Student: What surface does this minibinder cover on its target, the ascorbate-specific PTS system EIIA component from Bacillota?

The target sequence is: MLEELVNTEDIELGLQTNDWEDAIRKSSRRLLEKGAIEQRYVESMIDVVKETGPYFVLGNHIALAHTRPENGATKLGMSFTTLNPPIEFGSENFDPIKLIITFSATDSKAHLLVMSELASILSDEEILEELFRSKTEEAFLSTLINALDE

The starting binder is: MEEREERRNREEFEAALAILRIIIGRAEEAIEEGLDINPENFRKSVRFYLIDVYDHAEISDEEYKELLKEFEEEVDKVVRIYRIYEAKRRRRQ

Tutor: Two binder helices lie across target loops carrying Tyr55, Phe56, Leu58 and His66, and a helical stretch from Ser108 to Glu125. Every structure and outcome here is predicted by a model, not measured.

Student: What does Tyr49→Met/Asp52→Gln do in the binder's second helix?

Tutor: Computed binding drops sharply, so the starting design remains the current lead. Its Tyr49 hydrogen-bonds to the target's Phe56 backbone and rests against Leu58 and His66, while its Asp52 hydrogen-bonds to target His66 and His111. The mutant cannot be placed reliably, and either mutation could be responsible.

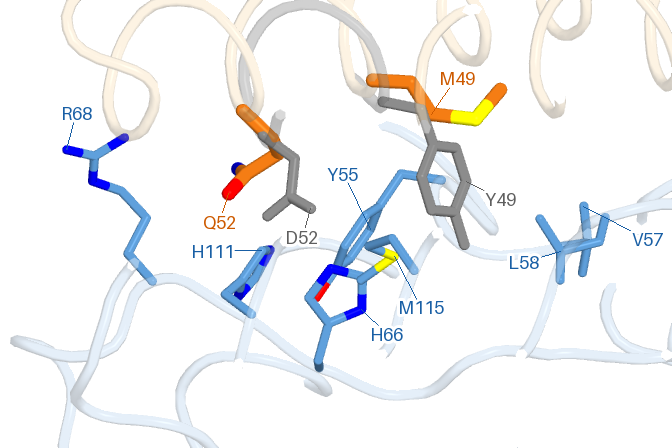
Tyr49→Met/Asp52→Gln overlaid on the earlier pose, with old side chains gray, new ones orange, and target residues including Leu58, His66 and His111 blue. These views use one predicted model apiece and draw its polar contacts as dashes; the description keeps to bonds found in a majority of the models.

Student: And Ala27→Gly, in the first helix?

Tutor: It is predicted to be harmless, but is not kept. Alanine only grazes target Phe94 and glycine makes no lasting contact, so that methyl group seems to contribute little.

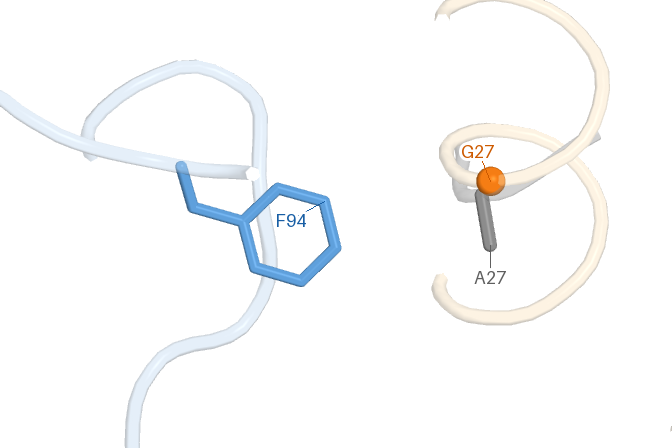
Ala27→Gly beside target Phe94.

Student: What about Lys44→Leu, in the second helix?

Tutor: This mutant outperforms in silico and becomes the current lead. Lysine hydrogen-bonds to the target's Thr52 backbone; leucine instead nestles against Thr52, Gly53 and Tyr55, suggesting that this patch suits a nonpolar side chain. Binder Ser45 also gains a hydrogen bond to the target's Val57 backbone.

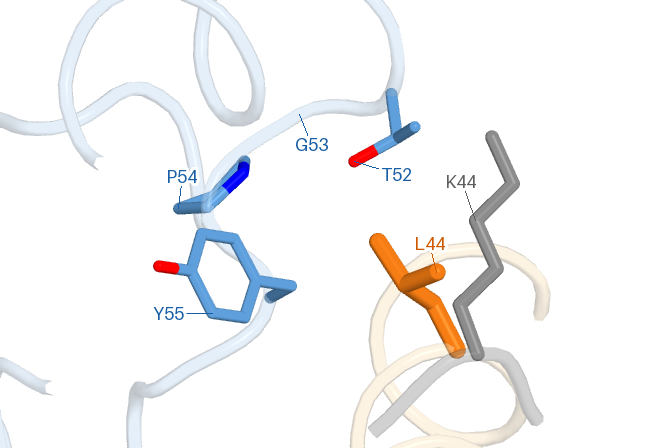
Lys44→Leu with target Thr52, Gly53 and Tyr55.

Student: How does Ile22→Leu/His56→Asn fare, with one mutation in each helix?

Tutor: It is a better predicted binder, and both mutations carry forward. Leu22 keeps isoleucine's contacts with target Leu122 and Ser123, but not Ala119. Asn56, like histidine, hydrogen-bonds to target Ser108 and His111 and touches Leu112. Among other shifts, binder Asp52 now lies against target His111. Perhaps the smaller amide allows a closer fit, but neither mutation can be credited alone.

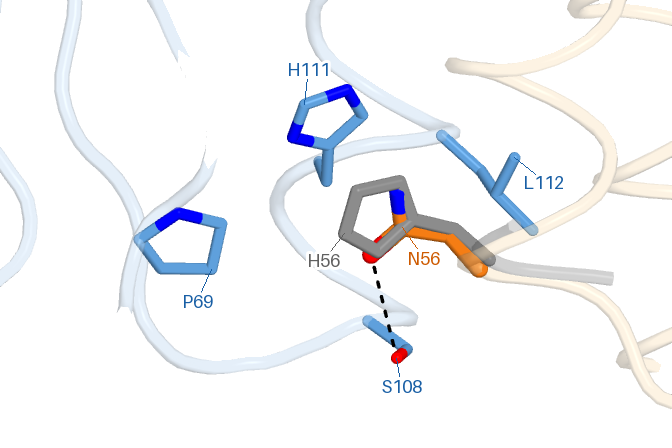
His56→Asn with target Ser108, His111 and Leu112.

Student: What happens with Asn56→Tyr?

Tutor: Computed binding goes down, so asparagine stays. Tyrosine touches the same target residues plus Pro69, but loses both hydrogen bonds, and binder Asp52 no longer packs against target His111. Extra bulk apparently cannot replace those polar contacts.

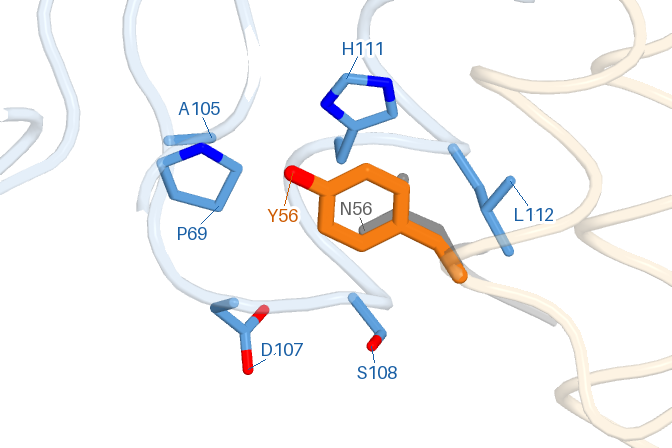
Asn56→Tyr with target Pro69, Ser108 and His111.

Student: And Ala15→Ser/Asn56→Tyr together?

Tutor: The pair underperforms the current lead in silico and is dropped. Binder position 15, in the first helix, only brushes target Ser116 with either side chain. Tyrosine again lacks asparagine's hydrogen bonds, which is the likelier cause.

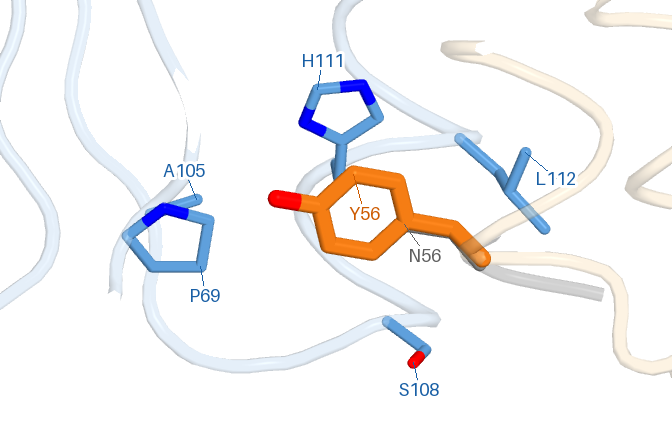
Asn56→Tyr in the double mutant, with target Ser108, His111 and Leu112.

Student: What does Ile23→Val do in the first helix?

Tutor: By the model, this mutant is far less likely to bind, and isoleucine stays. Ile23 sits against target Leu58, whereas valine yields no dependable arrangement of the complex. Being one carbon shorter, it may leave a gap in the hydrophobic packing.

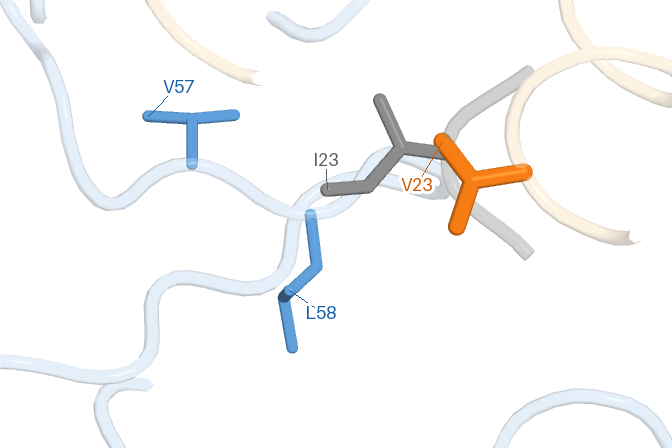
Ile23→Val overlaid on the earlier pose, with target Val57 and Leu58.

Student: How about Arg26→Asn, one turn along?

Tutor: It is predicted to be helpful and joins the current lead. Arginine touches target Gly59, Asn60 and Phe94, hydrogen-bonds to the Leu122 backbone and forms a salt bridge with Glu125. Asparagine keeps the Gly59 contact and hydrogen-bonds to the Leu58 backbone, while binder Ile37 gains contact with target Asn93. A short amide may fit this loop well enough to outweigh the lost salt bridge.

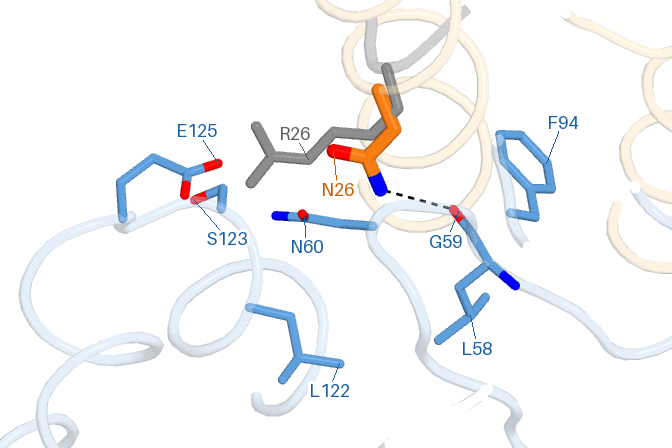
Arg26→Asn with target Leu58, Gly59, Leu122 and Glu125.

Student: What comes of Ala27→Gln/Phe48→Met?

Tutor: It is a much poorer predicted binder and is set aside. Binder Phe48, in the second helix, lies against the rings of target Tyr55, Phe56 and His66. Methionine may fill that aromatic site badly, or glutamine may crowd target Phe94. Without a trustworthy mutant structure, both remain guesses.

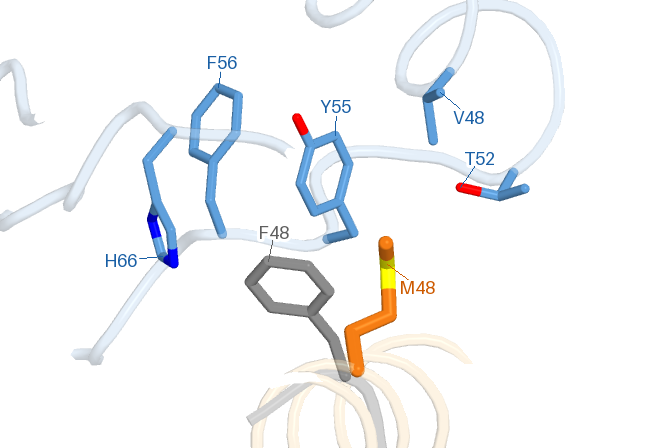
Phe48→Met overlaid on the earlier pose, with target Tyr55, Phe56 and His66.

Student: And Ile37→Val, in the loop between those helices?

Tutor: Computed binding is about level, so the current lead stands. Both side chains touch target Asn93, and the extra carbon seems dispensable here.

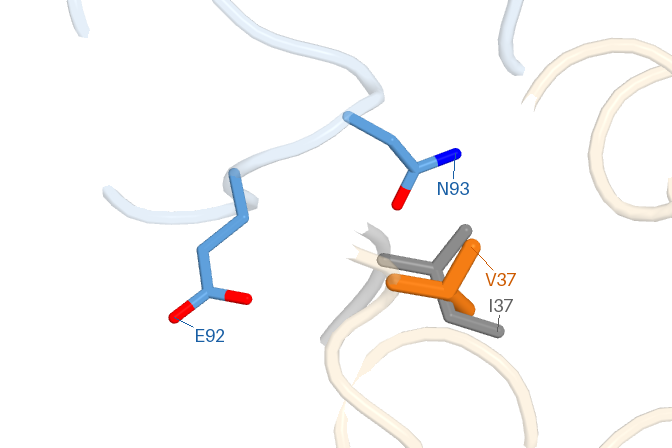
Ile37→Val beside target Glu92 and Asn93.

Student: How does Asn56→Arg compare?

Tutor: It underperforms by a wide margin in silico and is not adopted. The model finds no convincing placement. Arginine is probably too long to reproduce asparagine's hydrogen bonds to target Ser108 and His111.

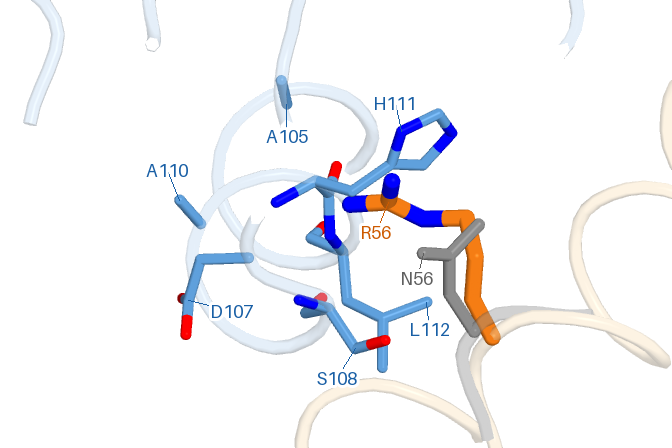
Asn56→Arg overlaid on the earlier pose, with target Ser108, His111 and Leu112.

Student: What about Asp52→Thr?

Tutor: It is predicted to be very harmful, so aspartate stays. Asp52 touches and hydrogen-bonds to target His66 and His111, while the threonine complex is too uncertain to read. A short carboxylate may be what bridges the histidines, which would also fit the earlier double mutant carrying glutamine here.

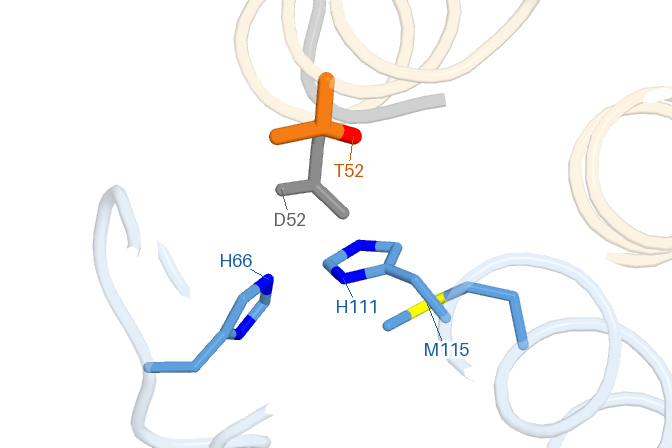
Asp52→Thr overlaid on the earlier pose, with target His66 and His111.

Student: What does Glu29→Ala do in the first helix?

Tutor: The mutant is about as likely to bind, by the model, and is not kept. Glutamate sits near the similarly charged target Glu125, and alanine makes no stable contact. Any repulsion there appears to cost little.

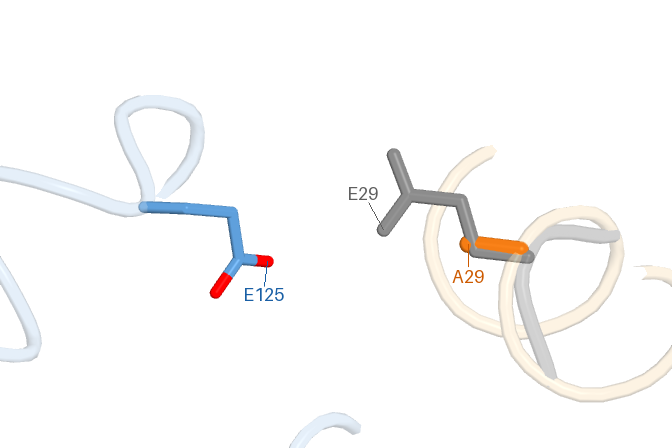
Glu29→Ala beside target Glu125.

Student: And Asn26→Pro?

Tutor: Computed binding falls steeply, leaving the current lead in place. No reliable complex emerges. Proline cannot donate asparagine's hydrogen bond to the target's Leu58 backbone, and it may also kink the first helix.

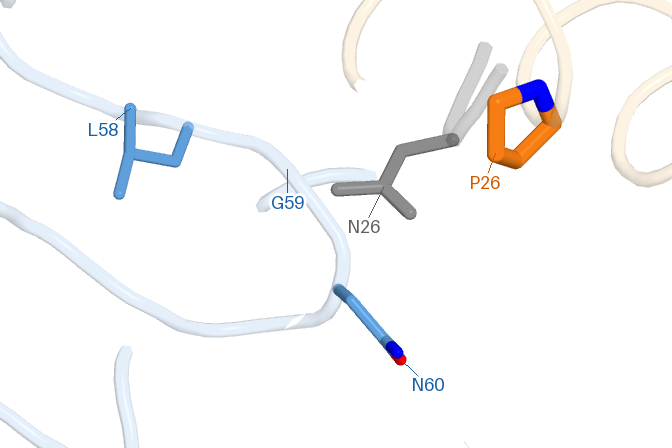
Asn26→Pro overlaid on the earlier pose, with target Leu58, Gly59 and Asn60.

Student: What happens with Arg8→Ile, early in the first helix?

Tutor: It gives a far poorer predicted binder, so arginine stays. Arg8 merely lies near another positive charge, target Lys109, and the mutant's placement is uncertain. The contacts do not explain this result.

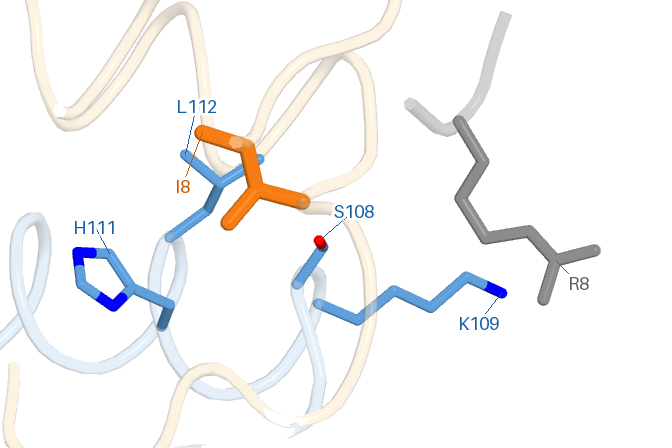
Arg8→Ile overlaid on the earlier pose, with target Lys109 and Leu112.

Student: Which design comes out best overall?

Tutor: The one carrying Ile22→Leu/Arg26→Asn/Lys44→Leu/His56→Asn. It far outperforms the start in silico, and its interface is confidently predicted.

Its sequence is: MEEREERRNREEFEAALAILRLIIGNAEEAIEEGLDINPENFRLSVRFYLIDVYDNAEISDEEYKELLKEFEEEVDKVVRIYRIYEAKRRRRQ

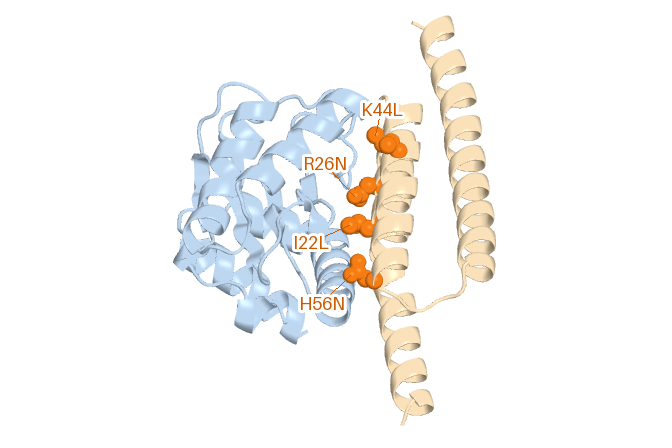
The final complex, with the target pale blue, the binder pale orange and side chains that differ from the start as orange spheres.

Student: So what does this target want from a binder?

Tutor: The predictions favor a hydrophobic center, with binder Ile19 and Ile23 on target Leu58, and binder Leu44, Phe48 and Tyr49 along the target loop around Tyr55 and Phe56. The case for the binder's two aromatics, as for its Leu22, rests on contacts and paired mutations only.

Around that center, they favor compact hydrogen-bonding side chains: Asp52 for target His66 and His111, Asn56 for target Ser108 and His111, and Asn26 for the target's Leu58 backbone.

On the binder, Gly27, Ala29 and Val37 are tolerated without predicted gain. The model disfavors valine at 23, proline at 26, threonine at 52, tyrosine or arginine at 56 and, for unclear reasons, isoleucine at 8.